Mutational analysis of a nanobody designed against a Devosia carrier domain-containing protein

Target, a carrier domain-containing protein from unclassified Devosia: MTEAEARRLIVEALHQTARSFNNPVVSARLQAPDGDLELGELELDSLDLVEWSVEIEKRSGAALDTADLAAATRLSDVVKTVMAKAG

Starting binder, a nanobody (VHH) numbered sequentially along its chain: QVQLQESGGGLVQAGGSLRLSCAASGGTFLVREMAWFRQAPGKAREFAAGINTRSGSTDYEDSVKGRFTISRDNAKNTMYLQMNSLKPEDTAVYYCAASKFDIHDPAAQMELFGYWGKGTQVTVSS

This is the structural model for those sequences.
């Protein structure tokens, strides 16, 4: 799987958590095909992390859990983790 | 990268008090949850107290409730644990932990804390 494909799946999974990204900087970075951000900027809670990890696994086949998400610093770190696990 | 440094540990007699500090640096505006975990010799690391950096909401493990008080100084990015009426059972390495996520049940969700200090030893003698 390519980096661009992994990123697309991860961002699609994120939007399934029903989070509203009203911050225009966050929204623009998510829409950009190579945009990156610190995960803390997403303002996710522990329930969002469970939903996100489940949706990532459904789309990518990568067995990624909430601990993997909690250990990541940036969106690009999540992309690398999914690529490594889906491989 | 958020970095955490504990201080204030030491040796104290039963019934005594200690105040632990955890100084946070590097990207601290992203920290949503902070907590103290502790690990007694031969035991699993367990939650002691937690605080949400936005709401100030606190949570405590039952065995420390009423004796320990967690607080935070926003200006200094420092969390404190005031430990009163200390017992020998409180002997442990105390770890400062932080998460970039709001955590609904920090006692059950230790895996969601992505940042950890090195720990500070607290020894309570009889």
């Amino acid at each position: 799987m390519t980096e661009a494909e992994a990123r697309r799946l991860i961002v699609e999974a994120l939007h399934q958590t029903a989070r509203s990204f009203n911050n225009p900087v966050v929204s623009a970075r998510l829409q950009a095909p190579d945009g990156d951000l610190e995960l803390g900027e997403l303002e996710l809670d522990s329930l969002d992390l469970v939903e996100w990890s489940v949706e990532i696994e459904k789309r990518s086949g990568a067995a990624l859990d909430t601990a993997d998400l909690a250990a990541a610093t940036r969106l690009s770190d999540v992309v690398k983790t999914v690529m490594a696990k889906a491989g | 990268q958020v970095q955490l440094q504990e201080s204030g540990g030491g040796l104290v007699q039963a019934g005594g008090s200690l105040r632990l500090s955890c100084a946070a640096s590097g990207g601290t505006f992203l920290v949503r949850e902070m907590a103290w975990f502790r690990q007694a010799p031969g035991k699993a690391r367990e939650f002691a107290a937690g605080i949400n950096t936005r709401s100030g909401s606190t949570d405590y493990e039952d065995s420390v409730k009423g004796r320990f008080t967690i607080s935070r100084d926003n200006a200094k990015n420092t969390m404190y644990l005031q430990m009163n009426s200390l017992k020998p059972e409180d002997t442990a390495v105390y770890y400062c932990a932080a998460s970039k996520f709001d955590i609904h049940d920090p006692a059950a969700q230790m895996e969601l804390f992505g940042y950890w200090g090195k720990g500070t030893q607290v020894t309570v003698s009889s």

The site comprised two short stretches of target helix and loop. The first, from Glu38 to Leu49, mixed acidic residues (Glu38, Glu41, Glu43, Asp45) with leucines, Gly40 and Ser46. The second, from Thr66 to Thr73, was rich in alanine. The binder engaged both through its CDR3 loop and met the first through CDR1 as well. All structures and outcomes described here were predicted by computation, and none was measured in the laboratory. Each round was compared with the baseline, the best design up to that point.

1. The first round introduced p.Asp102Phe in CDR3. Binder Asp102 had rested against target Asp45, with its backbone hydrogen-bonded to those of target Leu44 and Ser46. The variant ranked far higher and became the baseline. Phe102 kept these interactions and also reached target Glu43. Elsewhere, binder Arg32 gained a hydrogen bond to the target Gly40 backbone, and binder Arg54 a salt bridge with Glu43. The mutation probably relieved repulsion between neighbouring carboxylates while supplying a broad surface for packing.

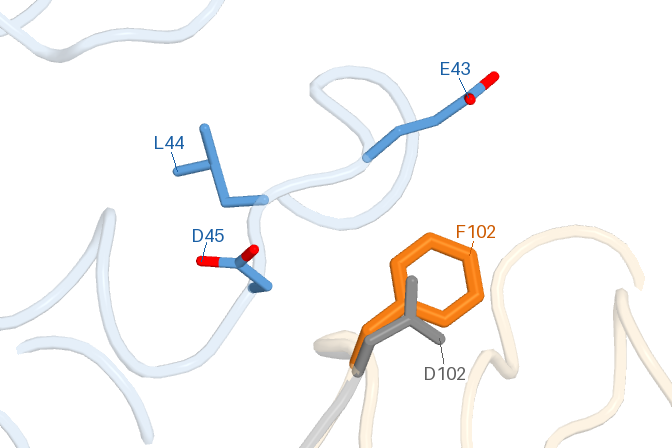
The p.Asp102Phe mutation beside target Glu43, Leu44 and Asp45, with the old side chain in gray, the new one in orange and target residues in blue. Dashes in these pictures mark polar contacts in a single prediction; the description keeps to bonds found in a majority of the models.

2. In p.Arg32Lys/p.Leu112His, CDR1 and CDR3 changed together. Binder Arg32 had bonded to the target Gly40 backbone and touched Glu43, while binder Leu112 lay against target Ser46, Leu49 and Thr66. This design ranked far lower. Lys32 retained the bond but lost Glu43. His112 kept its neighbours and added a hydrogen bond to Thr66, but binder His104 lost its backbone bond to Ser46. A polar ring may have suited Leu49 poorly, although the shorter lysine could also have contributed.

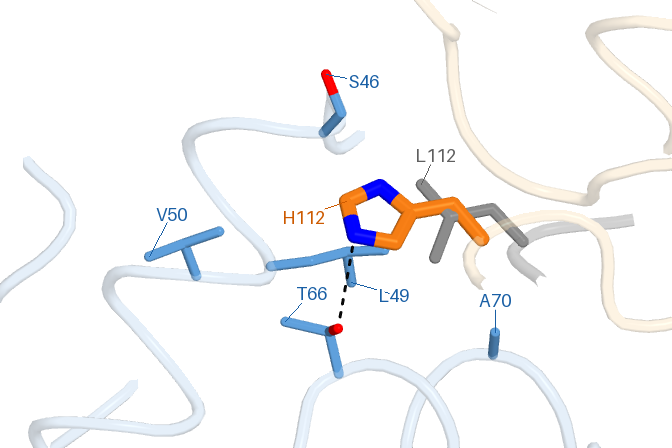
The p.Leu112His mutation with target Ser46, Leu49, Val50, Thr66 and Ala70.

3. The single mutation p.Leu112Ile altered the shape of the binder side chain touching target Ser46, Leu49 and Thr66. It ranked lower than the baseline. Ile112 touched target Ala70 in place of Thr66, and binder Leu30 lost contact with target Glu41. Because the two residues are isomers, the result suggested that the position of the branch mattered and that hydrophobicity alone was insufficient.

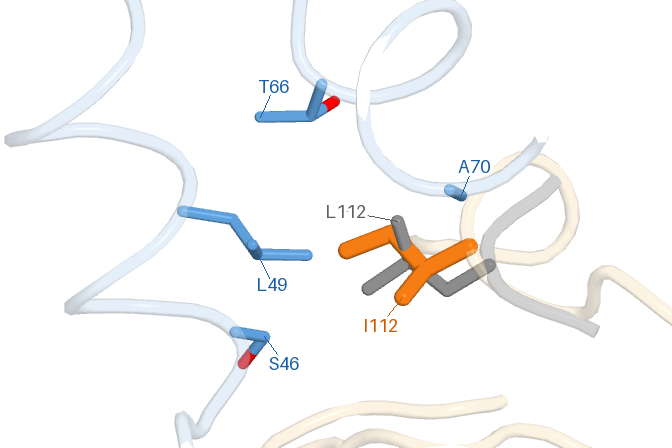
The p.Leu112Ile mutation with target Ser46, Leu49, Thr66 and Ala70.

4. The pair p.Leu30Thr/p.Leu112Pro replaced binder Leu30, which covered target Glu38, Gly40 and Glu41 from CDR1, and binder Leu112, which met Ser46, Leu49 and Thr66. A far lower ranking followed. Thr30 only grazed Glu38 and Gly40, and Pro112 only grazed Ser46, Leu49 and Ala70. Binder Phe29 gained contact with target Glu38, and binder Arg32 a salt bridge with Glu43. These gains apparently could not offset the packing lost by shortening both side chains.

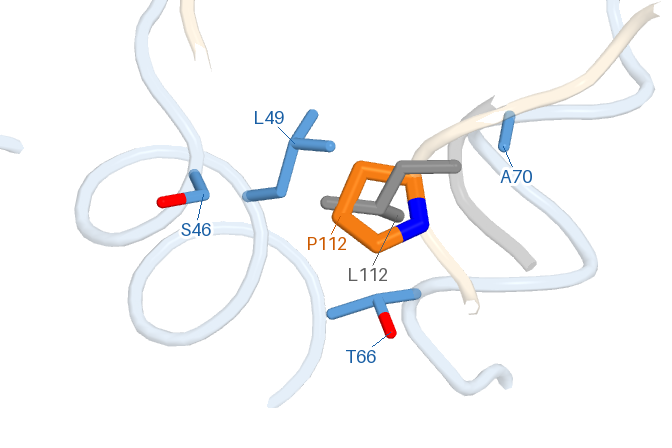
The p.Leu112Pro mutation with target Ser46, Leu49, Thr66 and Ala70.

5. The same two leucines, with the same target neighbours, became aromatic in p.Leu30Tyr/p.Leu112Phe. The design ranked lower. Both rings preserved the earlier contacts, and Phe112 added target Val50. Binder Lys100 gained a salt bridge with target Glu38, and binder Tyr115 a hydrogen bond to the Ala72 backbone. However, Lys100 lost its bonds to the target Ala70 and Ala72 backbones, and binder His104 lost its backbone bond to Ser46. The added bulk may have shifted CDR3, though neither ring could be singled out.

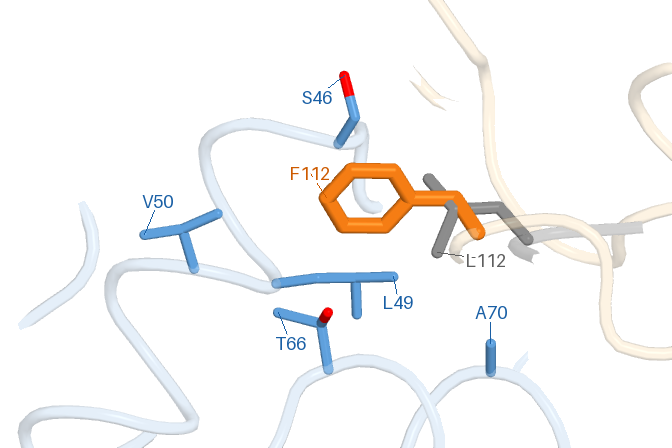
The p.Leu112Phe mutation with target Ser46, Leu49, Val50, Thr66 and Ala70.

6. The mutations p.Arg54Phe/p.Ile103Leu affected binder Arg54 in CDR2, which formed a salt bridge with target Glu43, and binder Ile103 in CDR3, which brushed target Ser46. Together they ranked lower. Phe54 found no stable partner, Leu103 remained marginal, and binder His104 again lost its backbone bond to Ser46. Removal of the charge pair was a plausible cause, but it was not tested separately.

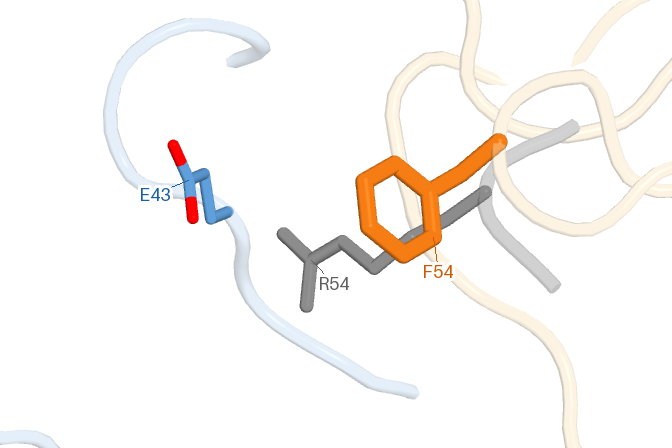
The p.Arg54Phe mutation with target Glu43.

7. Two CDR3 residues changed in p.Glu111Asn/p.Gly114Asp. Binder Glu111 had leaned on target Ala67, whereas Gly114 had no persistent contact. The baseline was retained, as the variant ranked lower. Asn111 made only glancing contact with target Thr66, Ala67 and Ala70, and Asp114 settled against Ala70. Either the shorter reach at 111 or a carboxylate beside a nonpolar alanine could have been responsible.

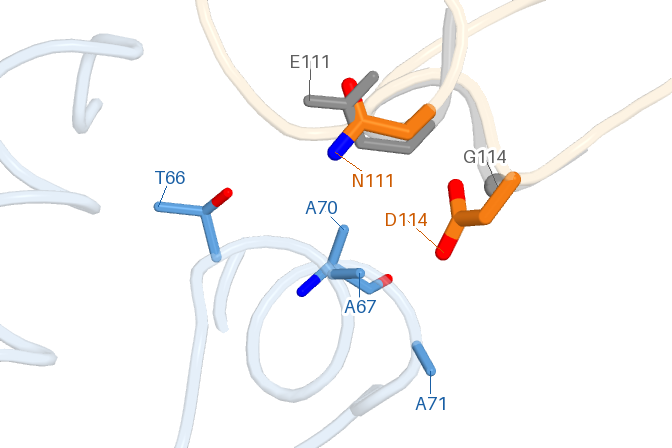
The p.Glu111Asn/p.Gly114Asp mutations with target Thr66, Ala67, Ala70 and Ala71.

8. In p.Phe102Tyr/p.Ala108Ser, each of two CDR3 side chains received a hydroxyl. Binder Phe102 had lain over target Glu43 and Asp45, and binder Ala108 had no regular target partner. The ranking was essentially unchanged, and the baseline stood. Tyr102 reproduced the packing and backbone bonds of phenylalanine, while Ser108 stayed out of contact. Neither hydroxyl appeared to add an interaction with the target.

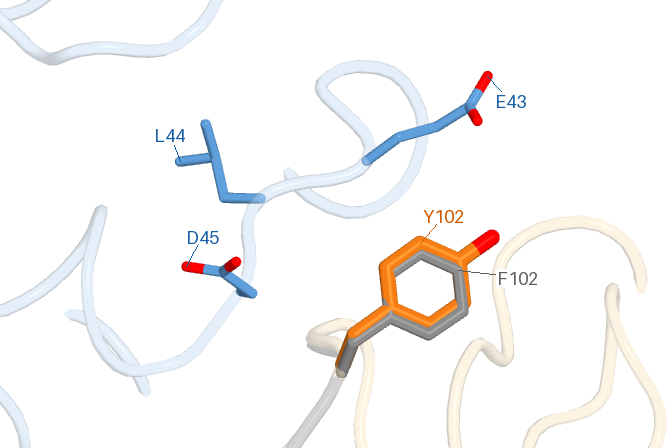
The p.Phe102Tyr mutation with target Glu43, Leu44 and Asp45.

9. The pair p.Lys100Gln/p.His104Leu also lay within CDR3. Binder Lys100 had touched target Leu39 and bonded to the Ala70 and Ala72 backbones. Binder His104 had touched target Asp45 and Leu47, with a hydrogen bond to Asp45 and a backbone bond to Ser46. The variant ranked higher, and both mutations were carried forward. Gln100 gave up the lysine's bonds and fitted against target Leu39, Gly40 and Thr73. Leu104 lost the Asp45 bond but kept the other interactions. Binder Leu112 gained target Ala70 and binder Tyr115 bonded to Thr73, while binder Leu30 lost Glu38. Better packing may have outweighed the lost hydrogen bonds, although the contribution of each mutation was unresolved.

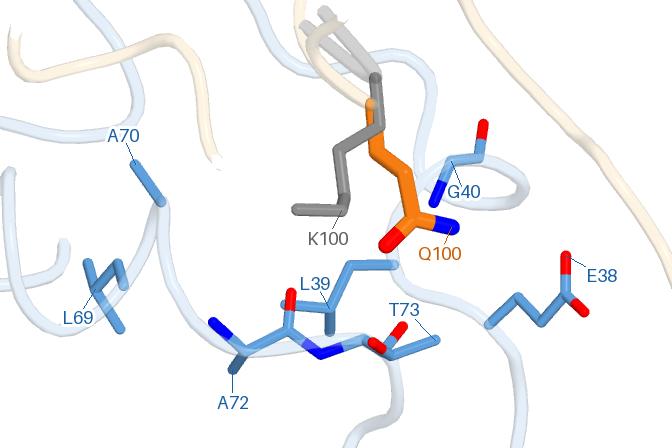
The p.Lys100Gln mutation with target Glu38, Leu39, Gly40, Leu69, Ala70, Ala72 and Thr73.

10. The mutation p.Phe102Tyr was then made alone, where the binder ring still covered target Glu43 and Asp45. It ranked about level with the baseline and was not kept. Tyr102 made the same contacts, while binder Arg32 picked up target Glu43 and binder Glu111 lost Ala67. As in round 8, the two rings seemed interchangeable.

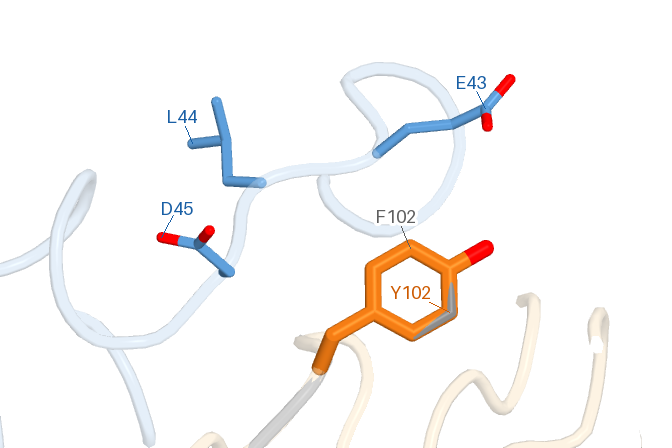
The p.Phe102Tyr mutation with target Glu43, Leu44 and Asp45.

11. Adjacent CDR3 rings were replaced in p.Phe101Ser/p.Phe102Gly. Binder Phe101 had sat among target Leu39, Leu44, Leu49, Leu69 and Ala70. Binder Phe102 had covered Glu43 and Asp45 and paired with the Leu44 and Ser46 backbones. The design ranked far lower. Its position on the target could not be predicted reliably, so no new contacts were assigned. The change probably removed the main hydrophobic anchor, and glycine may also have loosened the loop.

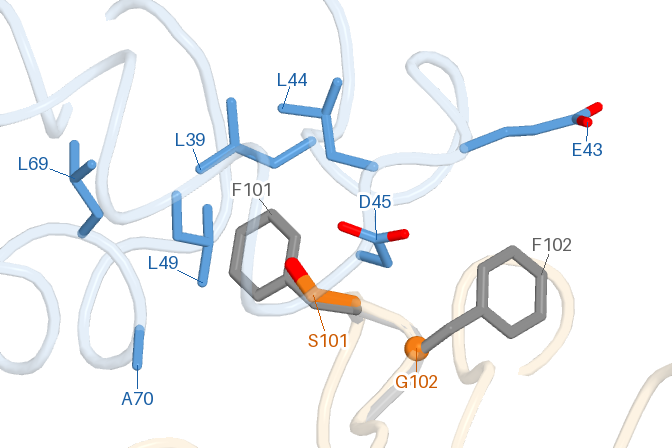
The p.Phe101Ser/p.Phe102Gly variant laid onto the earlier design's pose, with target Leu39, Glu43, Leu44, Asp45, Leu49, Leu69 and Ala70.

12. The mutations p.Phe29Arg/p.Gly114Ala involved two peripheral binder residues. Phe29 in CDR1 had skimmed target Glu38, and Gly114 had skimmed target Ala70. This combination ranked higher and became the baseline. Arg29 formed a salt bridge with target Glu41, and Ala114 lightly touched Ala70 and Ala71. Binder Leu30 regained Glu38, while binder Gln100 and Tyr115 both lost Thr73. A positive charge at this acidic edge was a likely benefit, but a contribution from the alanine could not be excluded.

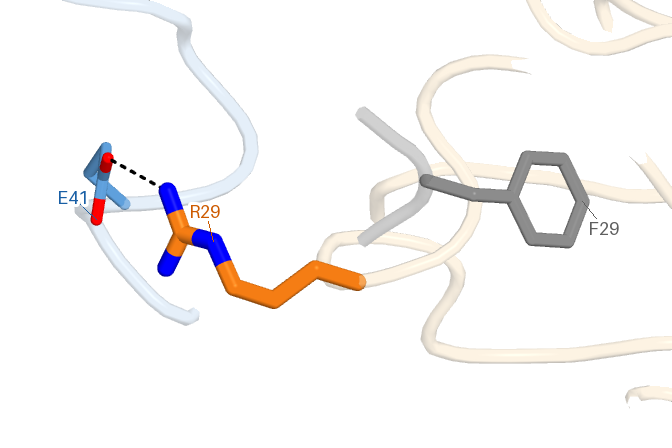
The p.Phe29Arg mutation with target Glu41, the old binder laid onto the new pose.

13. In p.Leu30Tyr/p.Phe102Thr, the binder residues changed were Leu30, against target Glu38, Gly40 and Glu41, and Phe102, against Glu43 and Asp45. The result ranked lower. Tyr30 kept the leucine's contacts. Thr102 kept Asp45 and the backbone bonds but no longer reached Glu43. This suggested that the ring at 102 offered more than the absence of a negative charge, although Tyr30, also present in round 5, might have carried its own cost.

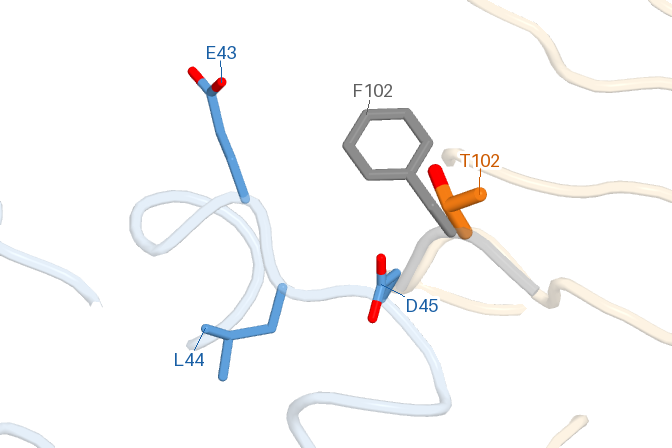
The p.Phe102Thr mutation with target Glu43, Leu44 and Asp45.

14. The single mutation p.Phe101Leu changed the binder residue nestled among target Leu39, Leu44, Leu49 and Ala70. It ranked far lower. Leu101 retained Leu44, Leu49 and Ala70 but lost Leu39. Consistent with round 11, this hydrophobic cluster appeared to need a side chain large enough to span it.

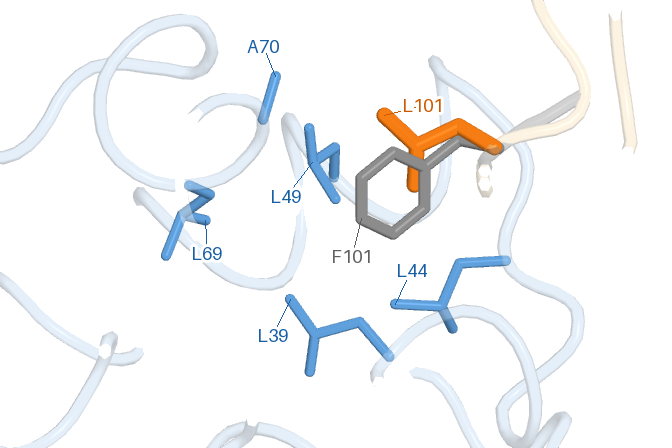
The p.Phe101Leu mutation with target Leu39, Leu44, Leu49, Leu69 and Ala70.

15. The mutation p.Asp105Asn neutralised a binder CDR3 residue that had no lasting target contact. The design ranked much as before, leaving the baseline in place. Asn105 likewise made no steady contact. Unlike Asp102, this aspartate was probably too far from the target's carboxylates for its charge to matter.

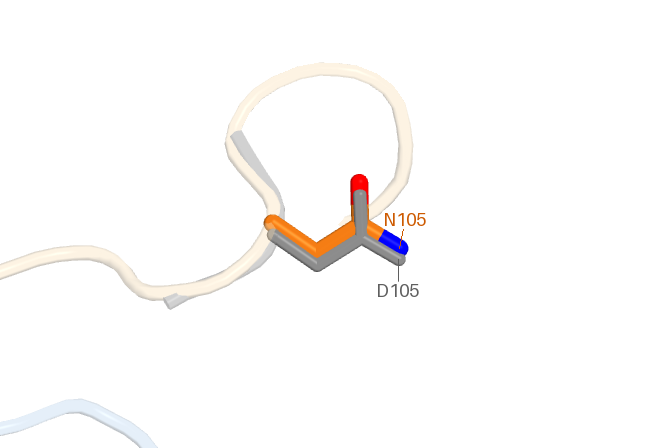
The p.Asp105Asn mutation, with no target residue close enough to be drawn.

16. The mutation p.Ile103Lys placed a positive charge at a binder position that only brushed target Ser46. The variant ranked far lower. Lys103 itself remained marginal and formed no salt bridge. Binder Leu104 gained target Leu47, but binder Gln109 lost a hydrogen bond to Ser46, and binder Leu112 lost Thr66 and Ala70. The residue's own contacts did not explain so large an effect; isoleucine may have supported the shape of CDR3.

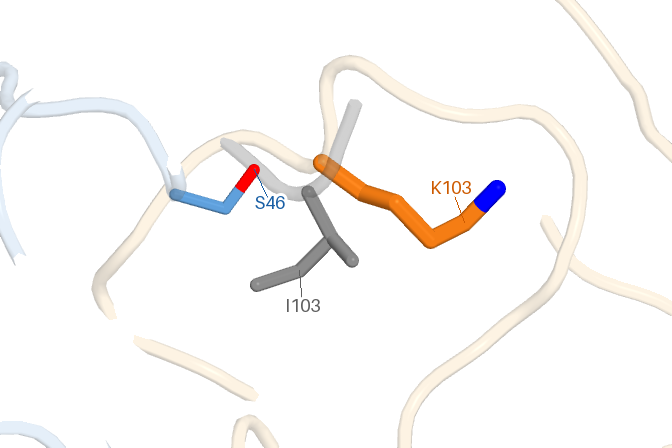
The p.Ile103Lys mutation with target Ser46.

The best design was that of round 12, carrying p.Phe29Arg/p.Lys100Gln/p.Asp102Phe/p.His104Leu/p.Gly114Ala. It ranked far higher than the starting nanobody, and its interface was predicted with confidence.

Final binder: QVQLQESGGGLVQAGGSLRLSCAASGGTRLVREMAWFRQAPGKAREFAAGINTRSGSTDYEDSVKGRFTISRDNAKNTMYLQMNSLKPEDTAVYYCAASQFFILDPAAQMELFAYWGKGTQVTVSS

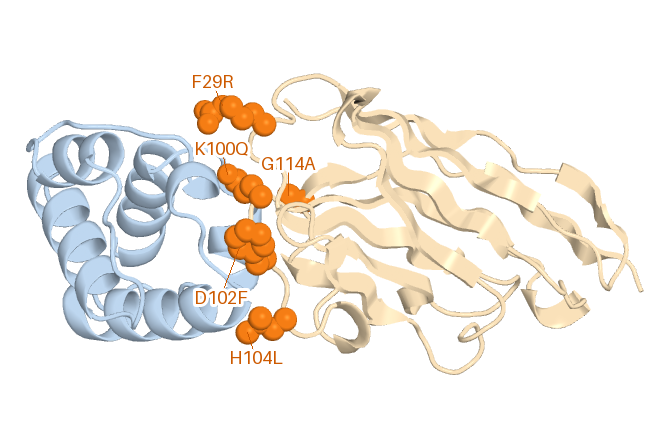
The whole final complex, with the target in pale blue, the binder in pale orange and side chains differing from the start as orange spheres.

The predictions favored an interface built around two aromatic CDR3 residues. Binder Phe101 spanned target Leu39, Leu44, Leu49 and Ala70. Phenylalanine or tyrosine at binder position 102 covered target Glu43 and Asp45, while its backbone paired with Leu44 and Ser46. Around these, the predictions favored leucine at 112, near target Ser46 and Thr66, and isoleucine at 103. They also favored the neutral binder pair Gln100 and Leu104, with Gln100 bonded to the target Gly40 and Ala72 backbones in the final model.

At the acidic edge, the preferred design placed binder Arg29 against target Glu41, Arg54 against Glu43, and Arg32 and Leu30 beside Gly40, although these positions were only varied in combinations. The changes to avoid, according to the predictions, were a smaller side chain at binder position 101, aspartate at 102, lysine at 103 and departures from leucine's shape at 112. Positive charge appeared useful where it could reach a target carboxylate, and additional hydrogen bonds alone did not ensure a higher ranking.